# Shaping a nanobody interface against a bacterial NUDIX hydrolase

The target is a bacterial NUDIX hydrolase with this sequence: MRFCPKCGHQVTMEIPSGDNRERAVCHNCDFIDYDNPRLITGTLPIYDGKILLCKRNIEPRLGYWTLPAGFMENGETTAEGALRETLEETGATAVTTAPYCLISIPRINQVHLFYLASLPQPNFHATEESSEVALFELKDIPWDEIAFSSVAKALAYYVEDSKTGHFPFHEDLITFNSVGK

The starting binder is a nanobody with this sequence: EVQLVESGGGLVQPGGSLTLSCAASGFDDDAFRQAWYRQAPGKKRELVAGIVFAIFTYYMDSVKGRFTISRDNAKNSVYLQMNSLRAEDTAVYYCATNEMFFDERSESDGNLRLWGQGTLVTVSS

The two are predicted to dock like this:
């Protein structure tokens, strides 16, 4: 961002008075862009012991499998956002049962929240964003083709928790030690 | 950059054991997935075992109970303990990992599966 969204003048990166972080500041209209982390919400939907996955029909990671999820919108709860993204990406109407994985990803300024959810009916279909939507046995999860690290982590917790039938809430962190290139 | 260095291959008799090692550099211990593959002459490369975030391990059916994948985060290394080796386990074994990929807006670099050079395991009397 190089320009103020309020007035169109250039912004500078500086620490505003009374703040402790650099922000984009407009000295023409005094706008400050706080640029806070964004929340992604989604579900881990289960039918008859199988996980519903969707195959991406958009970049990045075209053709890779993921859980239905997307950015939370203003005016909705986290569960509402998770269910909306599930319907949009898979056609499925799911019912949330519990928040399951909360994963902080500081490097990209995001938080990912996945709910355990059940499908009352196995009604789902391909969508504009998902070229395939399918139920997977736990042993058949396509680990080589999972699109995102947070999805892989949520799936791994679920498969491991399934061994005991105990599904606690998981709070976790994804970091990477980038070589800085 | 991420680098993978395999070691531990060699010649072993049927029923014997070997430990393969894969030392990794350039990524942290939260790497998405690490796996061992193998390729016998004239065959396609096949998955042998994988470990996801040190949370979950999985194996091809023919090695379950004989092979164990593990990770040492302090050494940033992945191991494959191979016991009760059989002639059909003869292959070049490869370590593989995916770099982290976080969201729909991530840049495309770092999404590739990375391979080591391979280490030969020969099971023969």
């Amino acid at each position: 961002m190089r320009f103020c969204p309020k007035c169109g003048h250039q912004v500078t990166m500086e620490i505003p008075s009374g703040d402790n972080r650099e922000r984009a500041v407009c000295h023409n209209c005094d706008f400050i862009d706080y640029d806070n982390p964004r929340l992604i919400t989604g579900t881990l939907p289960i039918y008859d012991g199988k996980i519903l996955l969707c195959k991406r029909n958009i970049e990045p990671r075209l053709g890779y499998w993921t859980l239905p999820a997307g950015f939370m919108e203003n005016g909705e709860t986290t569960a509402e956002g998770a269910l909306r993204e599930t319907l949009e990406e898979t056609g499925a109407t799911a019912v949330t049962t519990a928040p399951y994985c909360l994963i902080s990803i500081p490097r990209i300024n995001q938080v990912h929240l996945f709910y355990l959810a059940s499908l009352p009916q196995p009604n789902f279909h391909a969508t504009e964003e998902s070229s395939e939507v399918a139920l997977f046995e736990l042993k058949d999860i396509p680990w080589d083709e999972i699109a995102f690290s947070s999805v892989a982590k949520a799936l791994a917790y679920y498969v491991e928790d399934s061994k005991t039938g105990h599904f606690p809430f998981h709070e976790d962190l994804i970091t990477f030690n980038s070589v800085g290139k | 950059e991420v680098q993978l260095v395999e070691s531990g291959g060699g010649l072993v008799q049927p029923g014997g054991s070997l430990t393969l090692s894969c030392a990794a550099s350039g990524f942290d211990d939260d790497a998405f997935r690490q796996a061992w593959y193998r390729q016998a002459p004239g065959k396609k490369r096949e998955l042998v075992a994988g470990i996801v975030f040190a949370i979950f391990t999985y194996y091809m059916d023919s090695v379950k109970g004989r092979f164990t994948i593990s990770r040492d985060n302090a050494k940033n290394s992945v191991y494959l303990q191979m016991n009760s080796l059989r002639a059909e386990d003869t292959a070049v074994y490869y370590c593989a990992t995916n770099e982290m990929f976080f969201d729909e807006r991530s840049e495309s670099d770092g999404n590739l599966r990375l391979w080591g050079q391979g280490t030969l395991v020969t099971v023969s009397s």

Residues are numbered sequentially along each chain, without an antibody numbering scheme. All structures and binding effects here are computed, and experiments might show something different.

The site includes a target helix carrying Ala152, Lys153, Ala156 and Val159, which, together with nearby Trp143, receives the binder's CDR2 loop. Beside it, target Asp144 meets binder Arg33 of CDR1 and Tyr37 of the framework. The long CDR3 spreads over a mixed surface that includes target Pro60, Arg61, Ile105, Ile108, Gln110 and Phe148.

## The CDR3 contact surface and its neighbors

The first mutant changes binder Phe56 to Arg in CDR2, and Phe101 to Met and Arg113 to Ser in CDR3. It is predicted to bind far more weakly than the starting design and is set aside. Originally, Phe56 lies against target Trp143, Ala156 and Val159, Phe101 against target Pro60, Arg61 and Phe148, and Arg113 against target Asp144. The mutant cannot be placed reliably on the target. Putting a charged arginine into a nonpolar patch is a plausible cost, but the three edits cannot be separated.

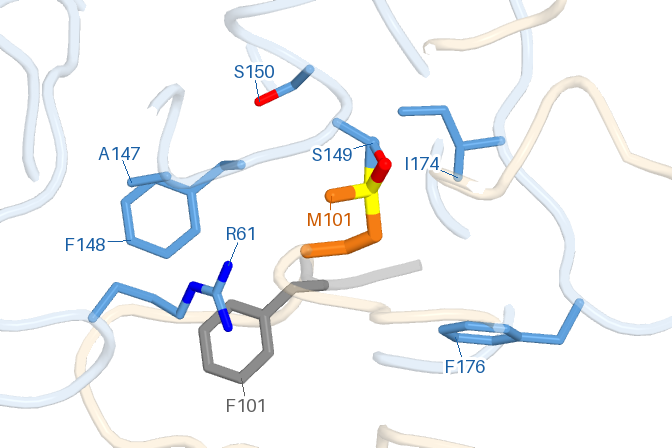
Binder Phe101 to Met near target Arg61, Phe148 and Ser149, with the old side chain gray, the new one orange and target residues blue. In every panel, a dashed line is a polar contact in that particular model; the text counts only contacts that most of the models share.

Changing binder Asp103 to Pro in CDR3 is predicted to impair binding, so the starting design stays. The aspartate rests against target Ile108 and hydrogen bonds to target Gln110. Proline has no side-chain group for that bond and also restricts the backbone. Either could matter, though the modelled complex is too uncertain to tell.

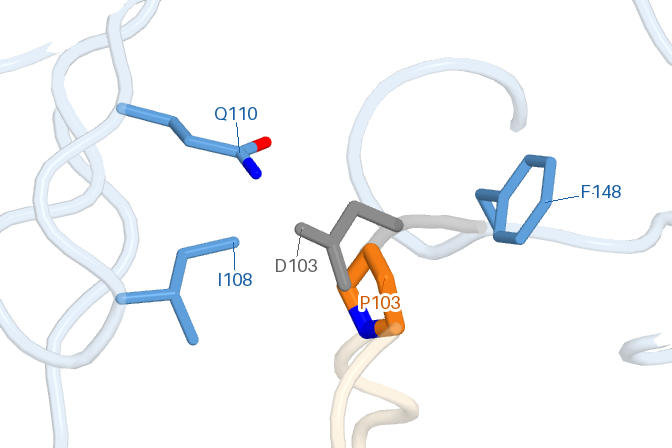
Binder Asp103 to Pro, with target Ile108, Gln110 and Phe148.

The next mutant combines binder Asp28 to Thr in CDR1 with Phe101 to Leu and Phe102 to Leu in CDR3. It is predicted to bind more tightly and becomes the best design so far. Leu101 retains the ring's neighbors and the backbone hydrogen bond to target Ser149, and adds one to target Ala147. Leu102 keeps target Ile105 and Ile108 but gives up Ile174 and Phe176, while Thr28 trades target Thr175 and Asn177 for Phe176.

Elsewhere, binder Glu99 gains a backbone hydrogen bond with target Arg61, and binder Glu104 loses its salt bridge to target Arg56. The smaller leucines may let the loop settle closer while staying hydrophobic, but no single edit can take the credit.

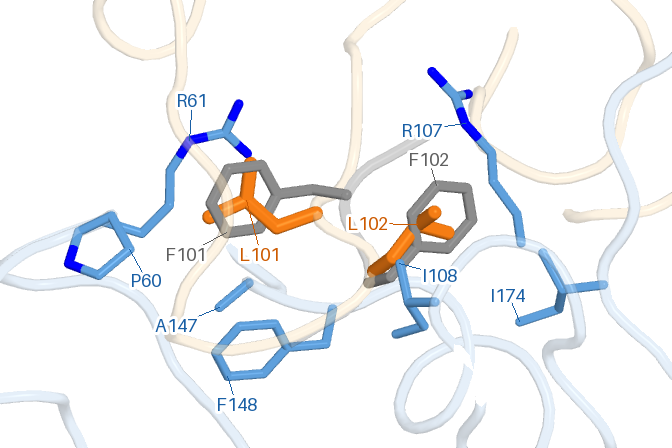
Binder Phe101 to Leu and Phe102 to Leu, with target Pro60, Arg61, Ile108, Ala147 and Phe148.

## Around the target helix and Trp143

Binder Phe56 to Leu gives a large predicted gain and is carried forward. The leucine keeps contact with target Trp143, Ala156 and Val159 and also reaches Glu160. Farther away, binder Glu99 forms a salt bridge with target Arg61, binder Thr28 hydrogen bonds to the backbone of target Phe176, and binder Arg113 meets target Asp144. Because the edit stands alone, the gain belongs to it. A branched aliphatic side chain probably fits this helix face better than a broad, flat ring.

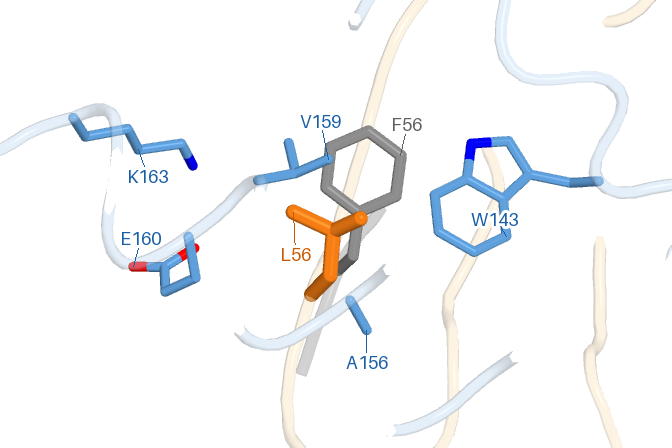
Binder Phe56 to Leu, with target Trp143, Ala156, Val159 and Glu160.

At the adjacent binder position, Thr57 to Asp is predicted to be neutral and is not kept. Threonine only grazes target Lys163, and aspartate finds no lasting partner, so there seems little to gain or lose here. The hydrogen bond from binder Thr28 disappears without evident cost.

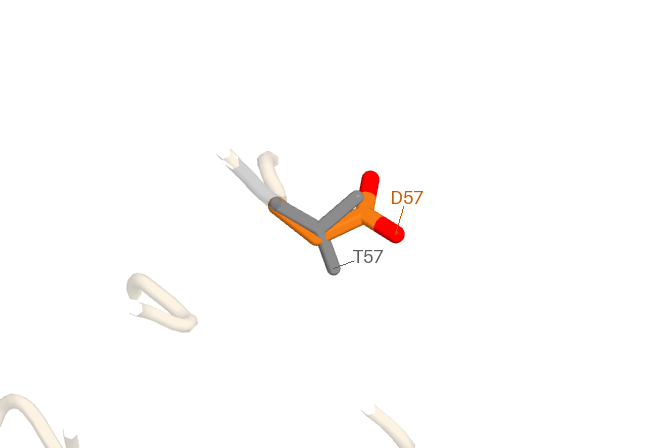
Binder Thr57 to Asp, with no target residue close enough to be drawn.

In CDR1, binder Arg33 to Lys is computed to be unfavorable, and arginine stays. Both side chains lie against target Trp143 and form a salt bridge with target Asp144, so the local contacts do not explain the difference. Binder Thr28 does leave target Phe176, and binder Glu99 loses its salt bridge. Arginine's flat, branched end may position the binder in a way that lysine's single amino group cannot.

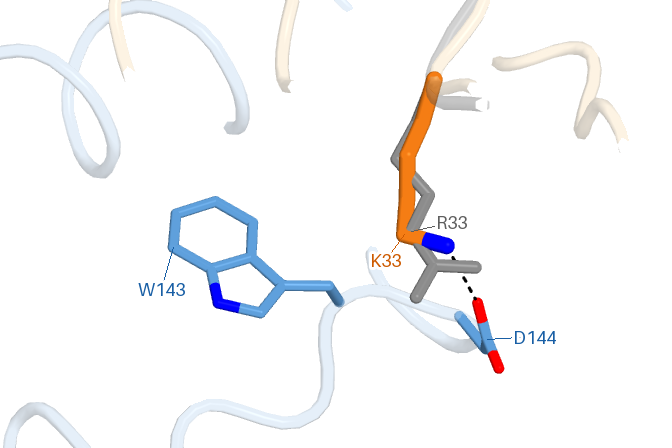
Binder Arg33 to Lys, with target Trp143 and Asp144.

Pairing binder Phe53 to Glu in CDR2 with Asp103 to Thr in CDR3 produces a large predicted loss, and neither edit is kept. Phe53 covers target Ser149, Ala152 and Lys153. Glutamate replaces that coverage with a salt bridge to Lys153, but also sits near the like charge of target Asp172. Thr103 still hydrogen bonds to target Gln110 but leaves target Ile108, and the binder shifts. Either edit could be responsible, and the new salt bridge does not rescue the pair.

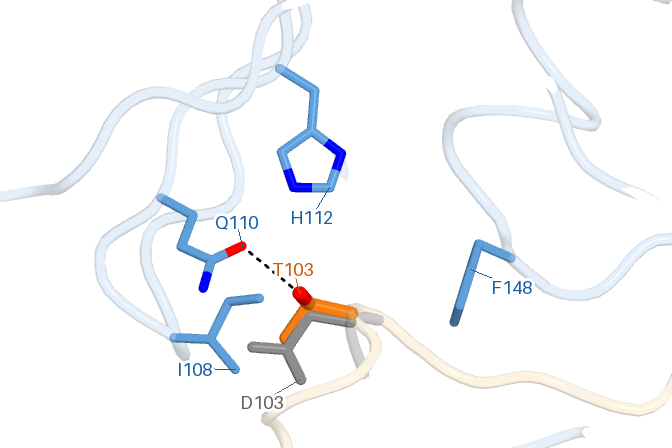
Binder Asp103 to Thr, with target Ile108, Gln110, His112 and Phe148.

## CDR3 along target Arg61 and Phe148

Together, binder Ser106 to Gly and Leu112 to Lys are predicted to improve binding, and both enter the best design so far. Position 106 only brushes target Pro60 before and after. Leu112 lies against target Arg61 and Tyr64, whereas lysine has no persistent partner.

The new contacts arise elsewhere: binder Glu107 forms a salt bridge with target Arg107 and touches target Ile108, and binder Tyr37 settles against target Asp144. Meanwhile, binder Thr28 leaves target Phe176, and binder Asp103 fits less closely against target Gln110 while keeping its hydrogen bond. A flexible glycine and a water-friendly lysine may let the loop rearrange, though their separate contributions are unknown.

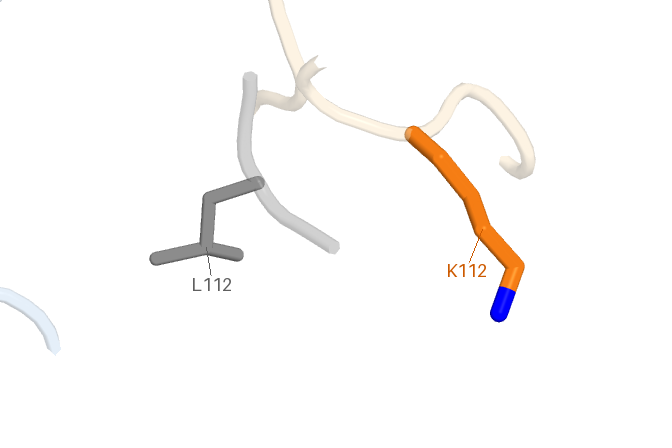
Binder Leu112 to Lys, with the old binder laid onto the new pose and no target residue near enough to draw.

A mutant carrying binder Val52 to Ile in CDR2 and Met100 to Thr in CDR3 is predicted to be deleterious and is dropped. Isoleucine meets the same target residues as valine: Trp143, Ala152 and Ala156. Methionine spans target Phe148, Ser149 and Ala152, but threonine scarcely reaches Ser149. The binder shifts, and its Phe53 loses target Ala152. The contacts point toward position 100, although a double mutant cannot establish that.

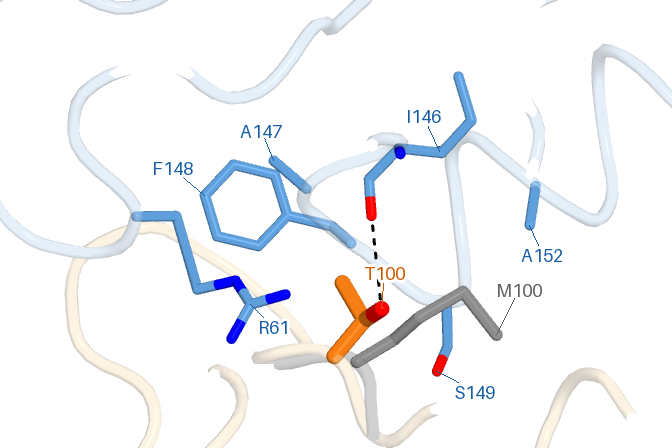
Binder Met100 to Thr, with target Arg61, Phe148, Ser149 and Ala152.

On its own, binder Met100 to Thr is also predicted to bind more weakly than the best design so far, so this edit is enough to cause a loss. The binder again moves, and threonine ends up against target Phe176, away from methionine's partners. Binder Phe53 and Leu56 lose target Ala152 and Glu160, respectively. Methionine's reach may help hold both loops in register.

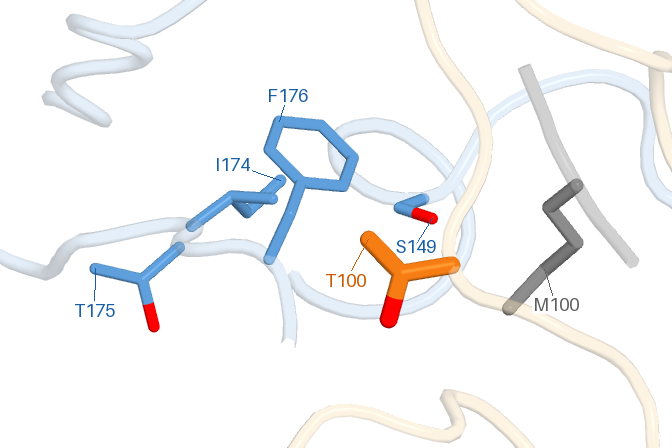
Binder Met100 to Thr near target Ser149, Ile174 and Phe176, with the old binder laid onto the new pose.

Binder Gly106 to Glu is computed to be unfavorable, so glycine remains. Either residue makes only glancing contact with target Pro60. Binder Glu104 regains its salt bridge to target Arg56, but binder Glu99 loses its own, and binder Tyr37 and Leu56 give up some contact. The effect appears indirect, perhaps because the loop benefits from glycine's backbone freedom.

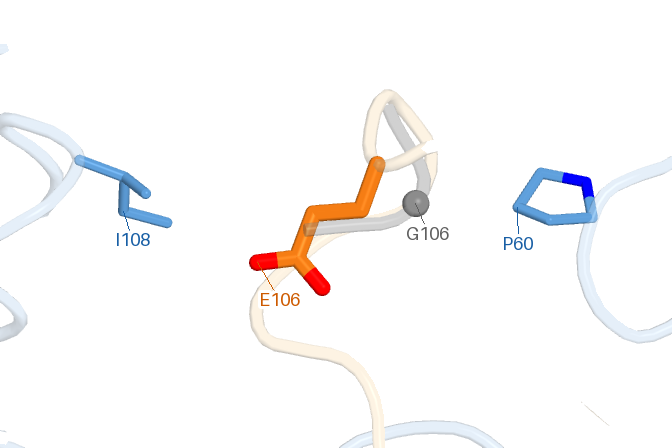
Binder Gly106 to Glu, with target Pro60 and Ile108.

Combining binder Met100 to Val with Arg113 to Lys is predicted to impair binding, and both are discarded. Lys113 preserves the salt bridge to target Asp144. Val100, like threonine, ends up at target Phe176 in a shifted complex. The lysine cannot be cleared of blame, but the resemblance suggests that a short, beta-branched side chain suits position 100 poorly even when it is hydrophobic.

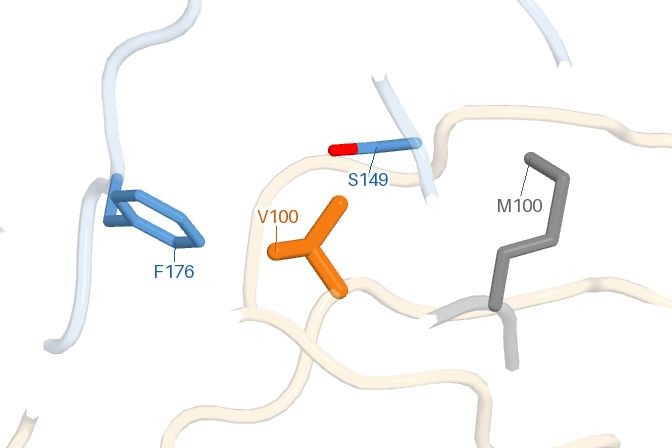
Binder Met100 to Val near target Ser149 and Phe176, with the old binder laid onto the new pose.

Binder Glu99 to Leu leaves predicted binding about the same and is not adopted. The salt bridge and backbone hydrogen bond to target Arg61 vanish, and leucine finds no stable replacement. As the binder shifts, its Leu101 leaves target Pro60 and Arg61, while its Phe27 and Asp30 engage the target stretch from Phe176 to Ser178. These changes may offset each other. The result also cautions against blaming earlier losses on the Glu99 salt bridge alone.

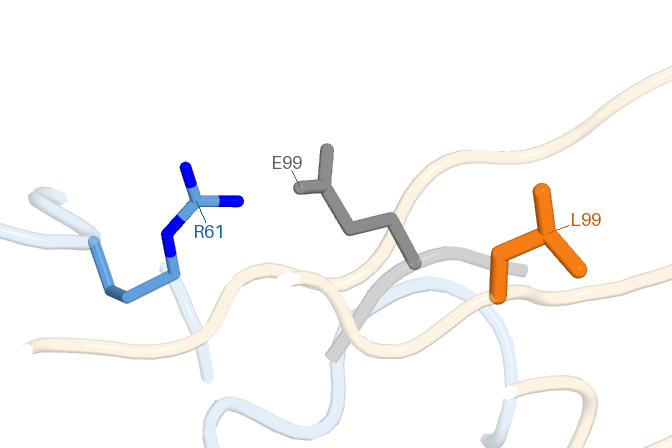
Binder Glu99 to Leu, with target Arg61.

## The polar contacts of CDR1 and CDR3

Another mutant changes binder Ala31 to Glu in CDR1, and Asn98 to Ile and Gly110 to Leu in CDR3. The result is a predicted loss, and none is retained. Glu31 makes a new salt bridge to target Lys153, Leu110 reaches target Val179, and position 98 remains at the fringe of target Asp144. However, binder Arg33 loses its salt bridge to that aspartate. This may outweigh the additions, though the responsible edit is unknown.

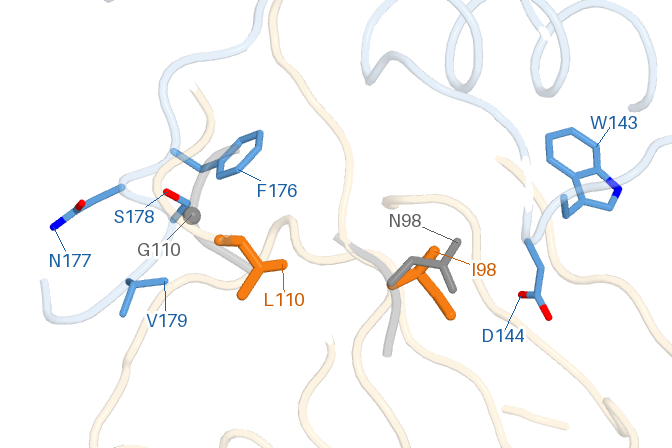
Binder Gly110 to Leu and Asn98 to Ile, with target Trp143, Asp144, Phe176 and Val179.

Binder Arg113 to Pro is predicted to be neutral, leaving the best design so far unchanged. Proline gives up the salt bridge to target Asp144 and only skims that residue and target Tyr64. The binder shifts, and its Arg33 and Tyr37 lose their bonds to Asp144 too. New contacts from binder Asp30 to target Phe176 and Asn177, and from binder Phe32 to target Ser149, may compensate.

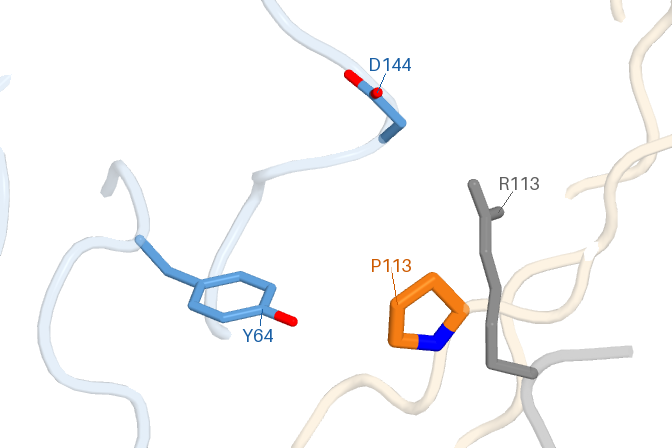
Binder Arg113 to Pro, with target Tyr64 and Asp144.

In CDR1, binder Asp29 to Phe is predicted to be deleterious and is not kept. Neither residue holds a lasting contact with the target, so the ring adds hydrophobic surface without a partner. Binder Phe53 loses target Ala152 and binder Leu56 loses target Glu160, but the contacts do not show how the edit causes this.

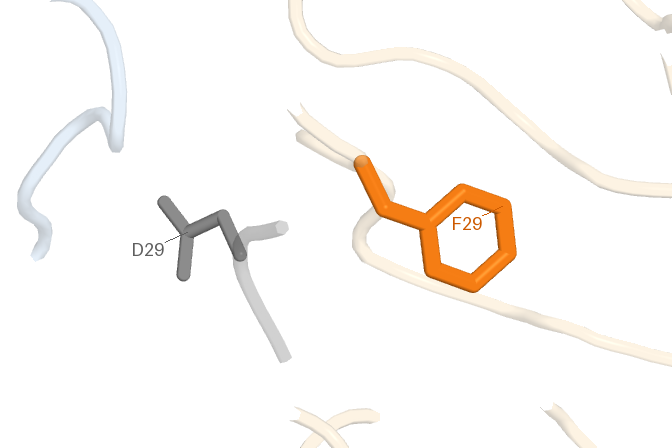
Binder Asp29 to Phe, with the old binder laid onto the new pose and no target residue within drawing range.

With binder Asp103 to Asn in CDR3, the mutant is predicted to bind far more weakly and is set aside. Asparagine is nearly the same size as aspartate, yet it keeps neither the hydrogen bond to target Gln110 nor the contact with target Ile108, and the binder shifts. The edit removes a negative charge and replaces a hydrogen-bond acceptor with a donor, which suggests that the carboxylate itself matters.

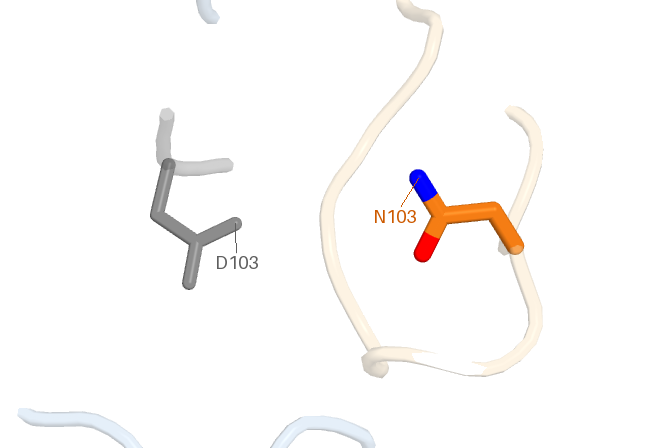
Binder Asp103 to Asn, with the old binder laid onto the new pose and no target residue close enough to show.

## The interface as a whole

The best design overall carries Asp28 to Thr, Phe56 to Leu, Phe101 to Leu, Phe102 to Leu, Ser106 to Gly and Leu112 to Lys. It is predicted to bind far more tightly than the starting design, and its interface is modelled with confidence.

Its sequence is: EVQLVESGGGLVQPGGSLTLSCAASGFTDDAFRQAWYRQAPGKKRELVAGIVFAILTYYMDSVKGRFTISRDNAKNSVYLQMNSLRAEDTAVYYCATNEMLLDERGESDGNKRLWGQGTLVTVSS

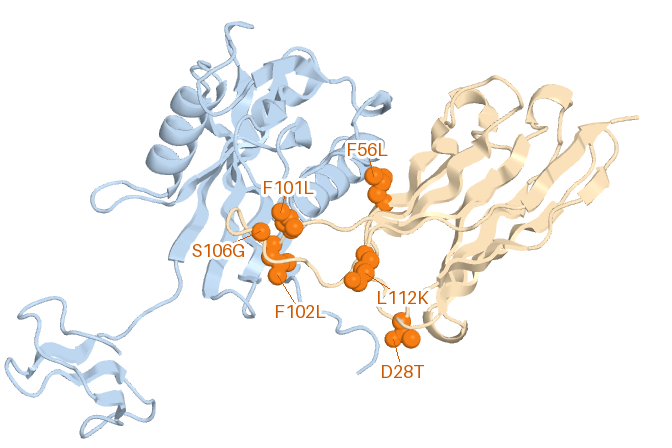
The whole final complex, with the target pale blue, the binder pale orange and side chains that differ from the start as orange spheres.

Against the target helix and Trp143, the predictions favor a hydrophobic binder face made of Val52, Phe53, Ile55, Leu56 and Tyr58. Leucine in place of phenylalanine at 56 is the one gain traced to a single edit. In the binder's CDR3, they favor the long methionine at 100 beside target Phe148, and aspartate at 103 facing target Gln110. Leucines at 101 and 102 and lysine at 112 are supported only as parts of combinations, while glycine at 106 also fares better than glutamate in a direct comparison. Beside target Asp144, arginine is preferred to lysine at binder position 33.

The predictions argue against short, branched side chains at binder position 100, asparagine or proline at 103, and a partnerless aromatic ring at 29. Binder positions 57, 99 and 113 tolerate the single edits tried, although the last two do so with a shifted pose. Overall, the modelled interface favors well-fitted nonpolar side chains held in place by specific polar groups, and it gives no assurance that a similar residue or an added salt bridge will serve as well.